Interviewer: The target is the chemotaxis protein CheW from Pelomicrobium: METGLGSLKEYQEHLLARIRDSAANGAATSYLGMVVAEERWAVRLTDVSEVIPVPTLHTVPLTQSWFLGITNIRGSLYAVADIAALIGRGHAPLNADTRLVLIHPRFRVNAGFIITRTLGLRNIPLPSQPPEKEEVSWITAEYHEPDGKVWKELDIRRLVSDPRFLDIASPRLTAAG

The starting minibinder is: MSEEQEKLRKLFEKNPEMNKLLFEYLLRGNPSPEGLPEYFDEDDVEVFKKFIKKVLEDEKKKR

Predicted complex (target, then binder):
Amino acid sequence: METGLGSLKEYQEHLLARIRDSAANGAATSYLGMVVAEERWAVRLTDVSEVIPVPTLHTVPLTQSWFLGITNIRGSLYAVADIAALIGRGHAPLNADTRLVLIHPRFRVNAGFIITRTLGLRNIPLPSQPPEKEEVSWITAEYHEPDGKVWKELDIRRLVSDPRFLDIASPRLTAAG
Amino acid sequence: MSEEQEKLRKLFEKNPEMNKLLFEYLLRGNPSPEGLPEYFDEDDVEVFKKFIKKVLEDEKKKR
């Protein structure tokens, strides 16, 4: 196996170039593969603006545990979520493989989510099927590869519209009920 | 937890509305702290602005 530095760096640069090309060209058949909660997830490249190492995060007290805090990316503030924790599957590790996926600006939210690691660009087979278990509204499809791998499609529009994603204050803080 | 975060915690315990405003501010793609609401108490706004300023300047040794 190649060392992690050289091969990983080249892979990440290739991934970033494909993200920029996808946004510019609208080649919407490409997906970013991701590990979330030890599962394979995929998100349309046109829905993502960047995939970067996790920058310094500033925690915000009295917020949901899946809300990791905020960060500055080139002068803009971004809210950062742990999407595995958001679905109740524990926190993703914060290590050298962890990535922050930034949601494309056309969704009009300055937000991103961390993933355990990237799995690269994928051409997902055209046939999809509904998820076998609908745990959240924003996992909208499953793709089954011939080798038995299963990918769950993350729908960014549904994620950013989901009340759970939008309600980041701690339950104690919202005791107006 | 930094001094700014500690002060922010006390602010949010006292004024839960500011917690929600911070997140609406962030999620709506709001710019620098210059655009923060001025209708809050001046001392509370200063705590909020200081935290935001620290995040925007998270590399204190910028060159």

Designer: Every structure and binding outcome here is predicted from models of the complex, not measured.

Interviewer: In the first trial, which way does F23Q+V55I shift affinity?

Designer: Neither way; predicted affinity is about the same. On binder helix 2, F23 rests against target I168. Glutamine keeps that contact, reaches D167 and hydrogen bonds to the backbone of L166 and I168. On helix 3, I55 meets target H58, I70 and L77, as valine does. The starting design remains the current lead.

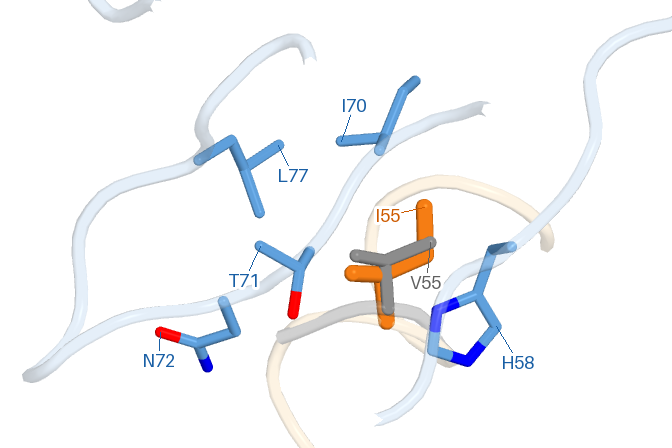
V55I beside target H58, I70 and L77, with the old side chain gray, the new one orange and target residues blue. These views use one predicted model apiece and draw its polar contacts as dashes; only those that persist from model to model count as bonds in the text.

Interviewer: Does L27Y strengthen the binder's hold?

Designer: No, predicted binding stays roughly where it was. L27, on helix 2, forms a backbone hydrogen bond with target N110. Tyrosine reaches target V109, F165, L166 and I168, while the N110 bond passes to binder L26. The extra contact brings no clear gain, so the mutation is dropped.

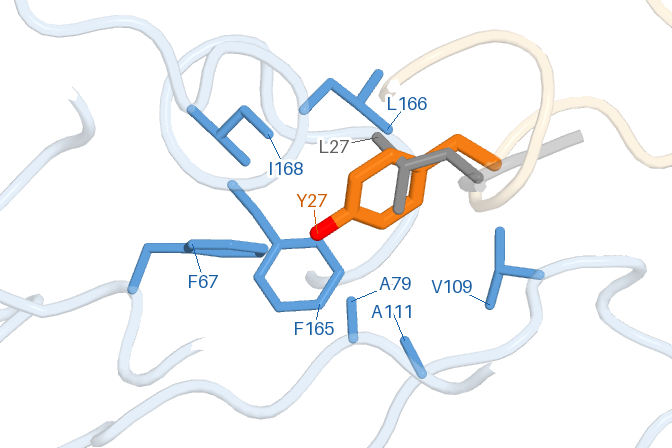
L27Y with target V109, F165, L166 and I168.

Interviewer: I'm worried E13M+V55I might wreck binding. Should I be?

Designer: No, the models suggest it leaves binding alone. Methionine at position 13 on helix 1 lies against target L62, as glutamate does. I55 keeps target H58 and I70 but loses L77. Neither mutation is kept.

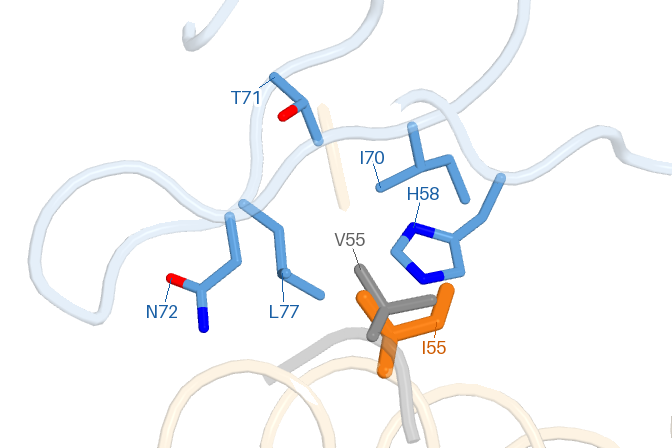
V55I with target H58, I70 and L77.

Interviewer: Is binding enhanced by L8V?

Designer: No, it is predicted to be essentially unaltered. L8 on helix 1 leans on target P61, which the shorter valine only grazes. That contact seems to matter little, and the current lead stands.

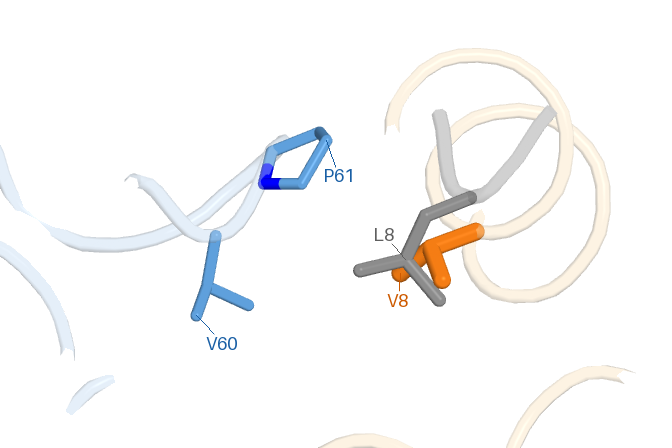
L8V with target V60 and P61.

Interviewer: Any binding penalty from L56F?

Designer: None predicted, and no bonus either. L56 on helix 3 touches target L77 and hydrogen bonds through its backbone to N72. Phenylalanine loses the bond but lies against N72, G75 and L77. The exchange looks even, and leucine stays.

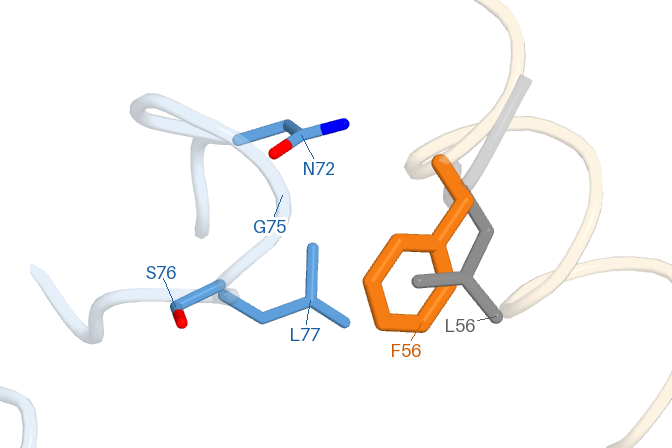
L56F with target N72, G75 and L77.

Interviewer: In which direction does L26V move affinity?

Designer: Upward; predicted affinity rises. L26 on helix 2 contacts target I70 and L77. Valine keeps both and adds Y78 and A79. My inference is that it lets the helix settle better against this hydrophobic strand surface. The L26V design becomes the current lead.

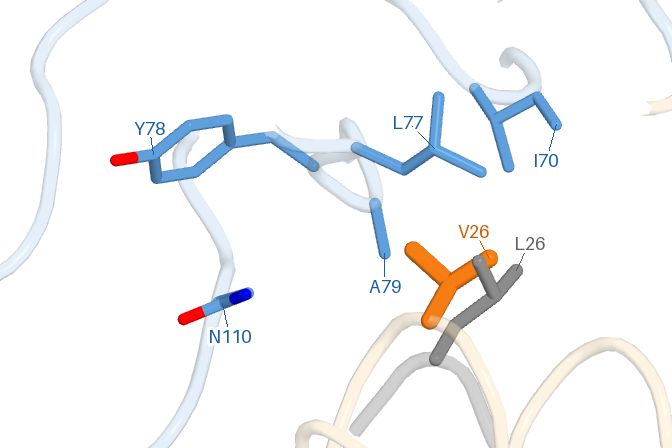
L26V with target I70, L77, Y78 and A79.

Interviewer: Does V26G+I52Y tighten the hold on the target?

Designer: No, modeled binding gets weaker. Glycine gives up valine's contacts with target I70, Y78 and A79, and only brushes L77 and N110. Y52 on helix 3 touches L77, as isoleucine does. Glycine probably leaves a gap and may loosen the helix, though the tyrosine could share the blame. Both are discarded.

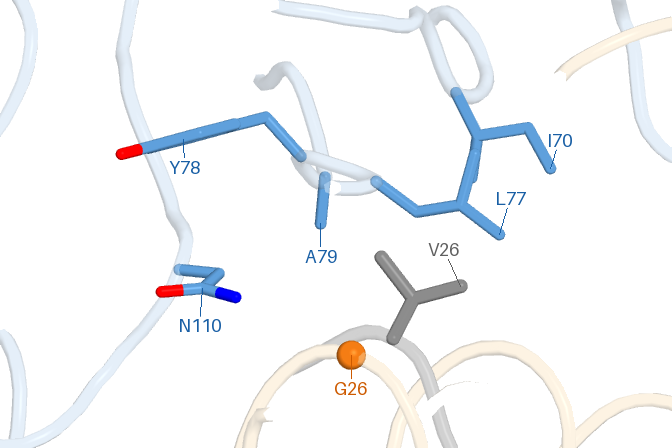
V26G with target I70, L77, Y78, A79 and N110.

Interviewer: Should I worry about F23Q on its own?

Designer: No, predicted binding hardly moves. In the current lead, F23 spans target F67, A79, L166 and I168. Glutamine retains only I168, and binder N19 loses its hydrogen bond to the target's L62 backbone. The contacts don't explain why this costs so little. F23 stays.

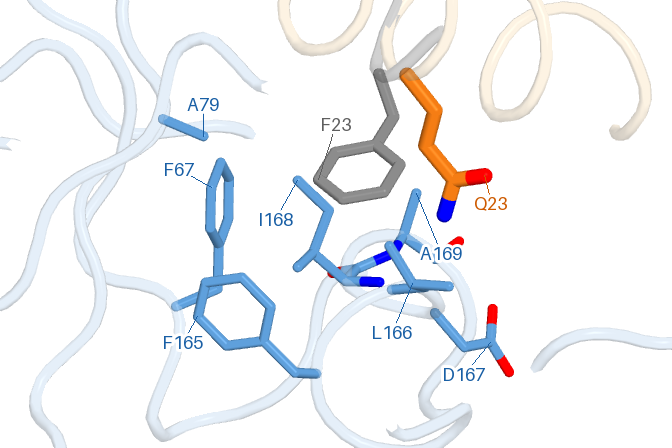
F23Q with target F67, A79, L166 and I168.

Interviewer: Does the L27V variant enhance binding?

Designer: No, computed binding is much the same. Valine preserves leucine's backbone hydrogen bond to target N110 and adds contact with V109. That apparently counts for little, and it isn't adopted.

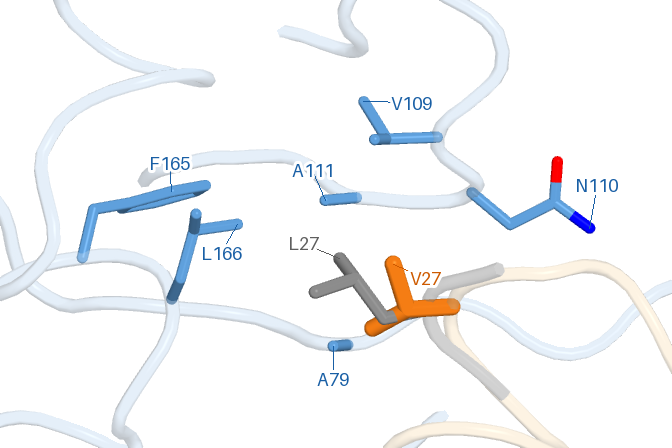
L27V with target V109 and N110.

Interviewer: Is there a penalty for L27Y, now that V26 is in place?

Designer: None; the prediction is a bonus. Tyrosine keeps the backbone bond to target N110, nestles among A79, V109, A111, F165, L166 and I168, and hydrogen bonds to the F165 backbone. The pose shifts: binder M18 reaches target L62 and A169, and N19 trades its bond with L62 for one with D167, while Q5 loses a bond to T59 and F23 leaves F67.

The same mutation was neutral beside L26, so the smaller V26 plausibly lets the ring seat properly. The current lead now carries L26V+L27Y.

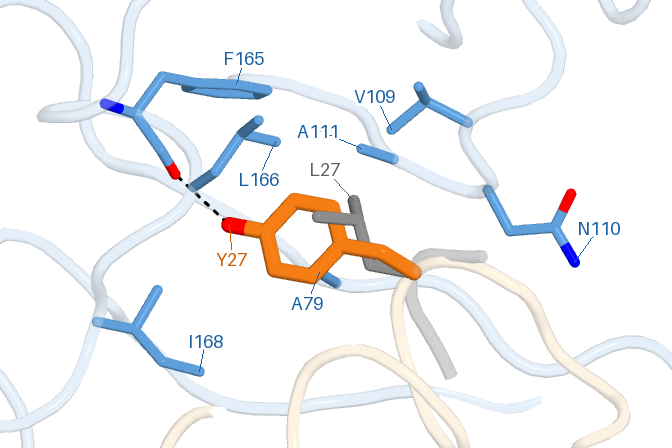
L27Y with target A79, V109, N110, A111, F165, L166 and I168.

Interviewer: Which way does Y27K+E59G send affinity?

Designer: Downward; affinity is expected to drop. Of tyrosine's contacts, lysine keeps only target V109 and the N110 backbone bond. In the binder's tail, G59 loses glutamate's hydrogen bond to target N72. The pose shifts, undoing the recent gains at binder M18 and N19. A charged side chain probably suits the hydrophobic pocket poorly, but this pair can't separate the two effects. The current lead stands.

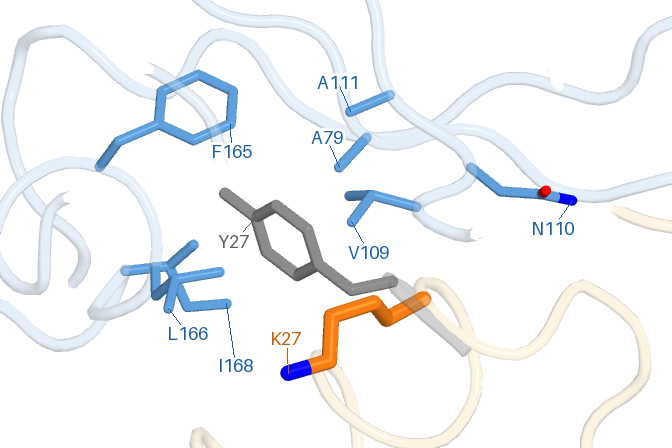
Y27K with target A79, V109, N110, F165 and I168.

Interviewer: Does N19L+L56E strengthen binding?

Designer: Yes, in the models it does. N19 on helix 2 hydrogen bonds to target D167 and the A169 backbone. Leucine swaps those bonds for contact with T63 and I168, while staying against A169. E56 keeps leucine's contact with target L77 and backbone bond to N72. Elsewhere, binder Q5 regains its T59 bond, P16 meets L173 and L22 moves from I168 to I70, while M18 loses its contacts.

A nonpolar side chain at 19 may be easier to bury, but neither mutation is tested alone. Both join the current lead.

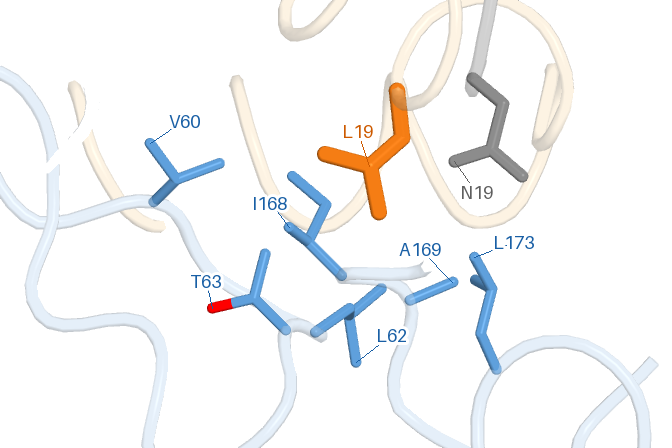
N19L with target T63, I168 and A169, the old binder laid onto the new pose.

Interviewer: Could R9A+F23Q wreck binding?

Designer: It seems not; predicted binding holds steady. On helix 1, A9 keeps target P61 but loses arginine's reach to L62. Q23 gives up phenylalanine's contact with F67 and A79, stays against I168, and hydrogen bonds to the L166 and I168 backbone. Polar contact may be replacing nonpolar contact about evenly. Neither is carried forward.

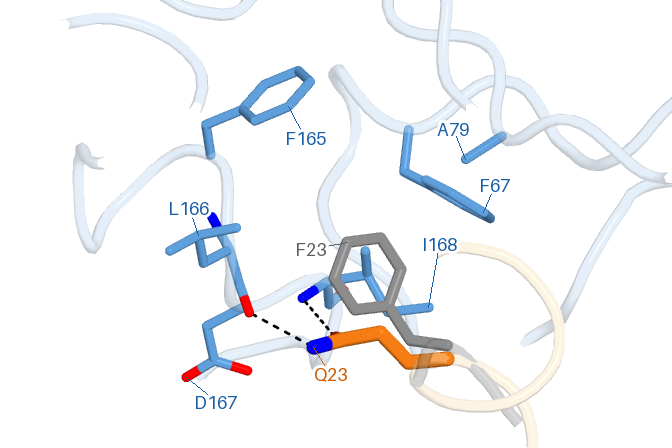
F23Q with target F67, A79, L166 and I168.

Interviewer: Is binding enhanced by V55A+R63Q?

Designer: No, the prediction is essentially unaltered. Like valine, A55 touches target H58 and L77 and bonds through its backbone to N72. At the binder's end, R63 only skims target R74, and glutamine has no lasting contact. With isoleucine also tolerated, size at 55 seems to matter little. The current lead stays.

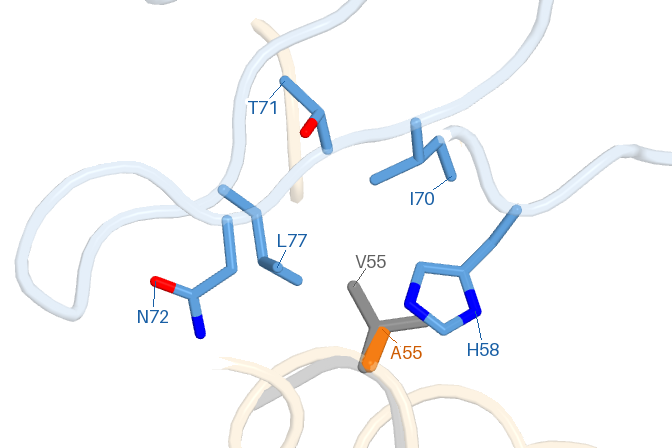
V55A with target H58, N72 and L77.

Interviewer: Any penalty from F23Q+R28F+E57N+K62N?

Designer: None; binding is predicted to improve. Q23 again exchanges phenylalanine's broad contact for hydrogen bonds to the target's L166 and I168 backbone. On helix 2, R28 only grazes target R108 and V109, whereas F28 lies against L166. N57 brushes target N72 much as glutamate does, and N62 just reaches R74, where lysine has no stable contact. Binder Y27 also regains contact with A79 and I168 and its bond to F165.

F23Q was neutral before, so F28 may be helping by covering a hydrophobic residue, but no mutation here can be credited individually. All four enter the current lead.

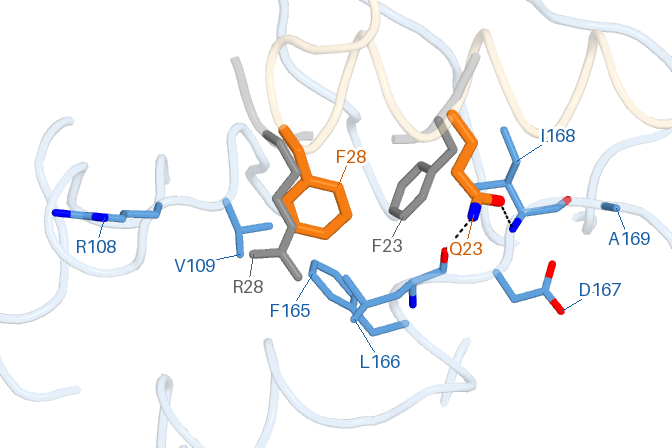
F23Q and R28F with target R108, V109, L166 and I168.

Interviewer: In which direction does E59G shift affinity?

Designer: Neither; affinity is likely unchanged. E59 lies along target N72, R74 and G75 and hydrogen bonds to the G75 backbone. Glycine only skims N72. These tail contacts look dispensable, which points toward lysine as the trouble in Y27K+E59G, although the background differs. E59 stays.

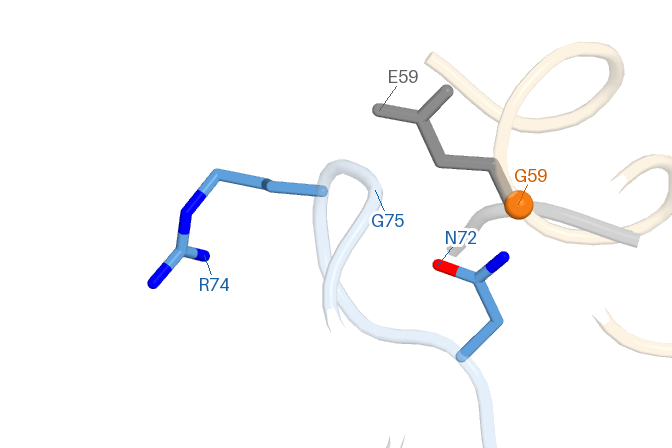
E59G with target N72, R74 and G75.

Interviewer: Does R9L+V26M give a stronger hold?

Designer: No, modeled binding stays about level. L9 touches target P61 and L62, as arginine does. M26 loses valine's L77 contact, keeps I70, Y78 and A79, and adds F67 and I168. So smallness alone doesn't explain valine's advantage over leucine; reaching Y78 and A79 may matter more. Neither mutation is kept.

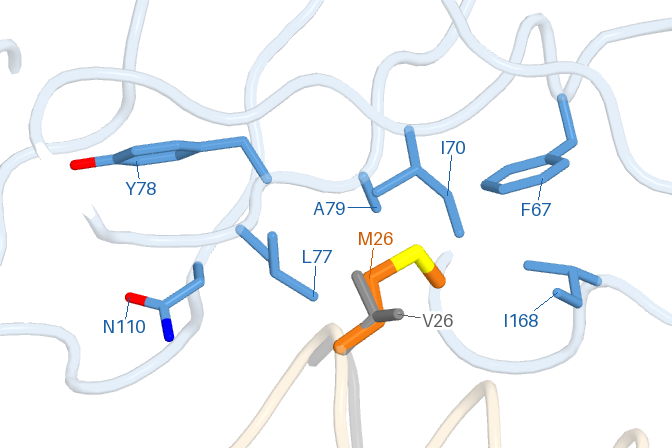
V26M with target F67, I70, L77, Y78, A79 and I168.

Interviewer: Should I be worried about Q23L?

Designer: Yes, binding is predicted to worsen. Leucine still touches target I168 but cannot make glutamine's hydrogen bonds to the L166 and I168 backbone, and binder F28 loses L166. Leucine may fail by offering neither a polar tip nor phenylalanine's broad surface. That is tentative, since glutamine was once tolerated without those bonds. Q23 stays.

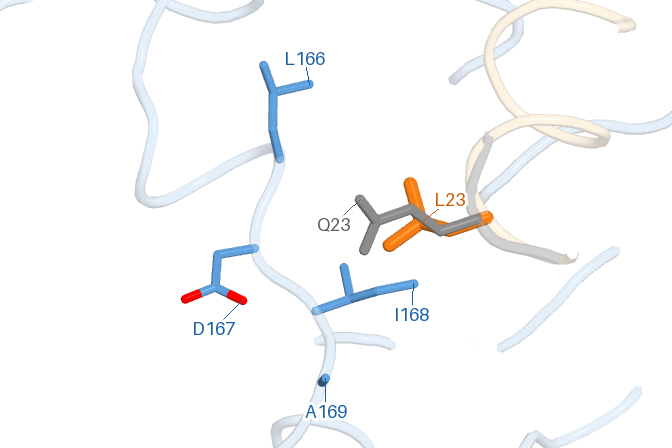
Q23L with target L166, D167 and I168.

Interviewer: Is binding enhanced by Y27M+R63Q?

Designer: No, it is predicted to be about the same. Methionine keeps target A79, V109 and F165 and the N110 backbone bond, but loses tyrosine's other contacts and its bond to F165. Binder L19, K20 and Q23 pick up contacts at target I168 or L166, perhaps compensating. Position 63 has no steady partner either way. A long nonpolar side chain apparently can serve at 27, but the current lead stands.

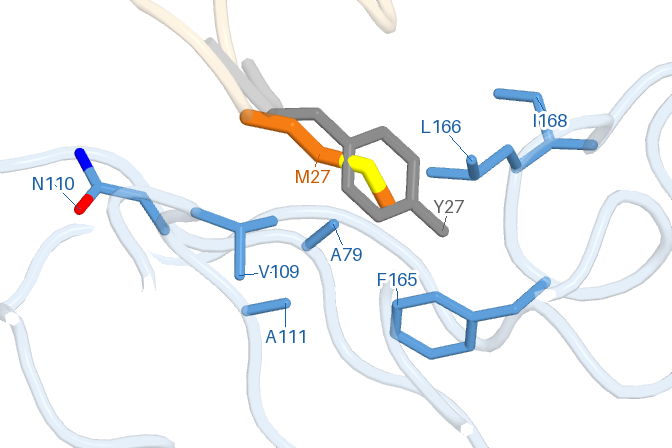
Y27M with target A79, V109, N110, F165, L166 and I168.

Interviewer: Which design comes out best overall?

Designer: The one carrying N19L+F23Q+L26V+L27Y+R28F+L56E+E57N+K62N. It is predicted to bind far better than the start, with a confidently modeled interface. Its sequence is: MSEEQEKLRKLFEKNPEMLKLLQEYVYFGNPSPEGLPEYFDEDDVEVFKKFIKKVENDEKKNR

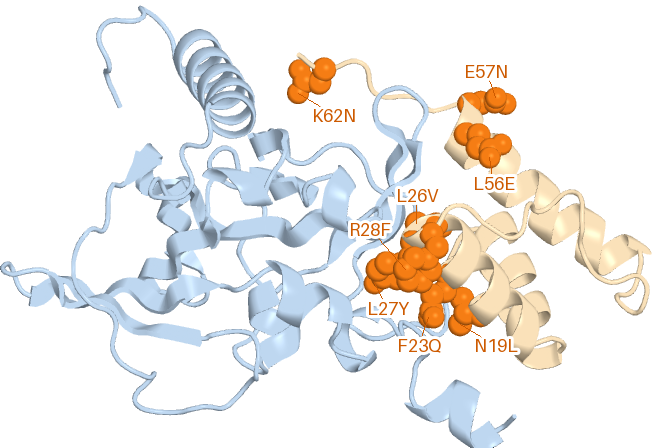
The final complex, with the target pale blue, the binder pale orange and side chains that differ from the start as orange spheres.

Interviewer: So what does this target want from a binder?

Designer: The predictions favor an interface carried by helix 2. Binder position 26 wants a hydrophobic side chain that reaches target Y78 and A79 as well as I70: valine, or probably methionine. With V26 in place, position 27 favors tyrosine in the pocket around target A79, V109 and F165, with methionine tolerated in the final background. Position 23 takes glutamine, which can bond to the target's L166 and I168 backbone, or phenylalanine in earlier designs. L19 against target T63 and A169, and F28 against L166, belong to improved designs, though neither is isolated.

Helix 1 along target T59 to L62, and helix 3 and the tail near H58, N72 and L77, complete the interface and tolerate most substitutions tried. The predictions argue against leucine at 23 and, less firmly because they come in pairs, glycine at 26 and lysine at 27. They also caution against judging by added contacts alone, since what a side chain contributes can depend on its neighbors.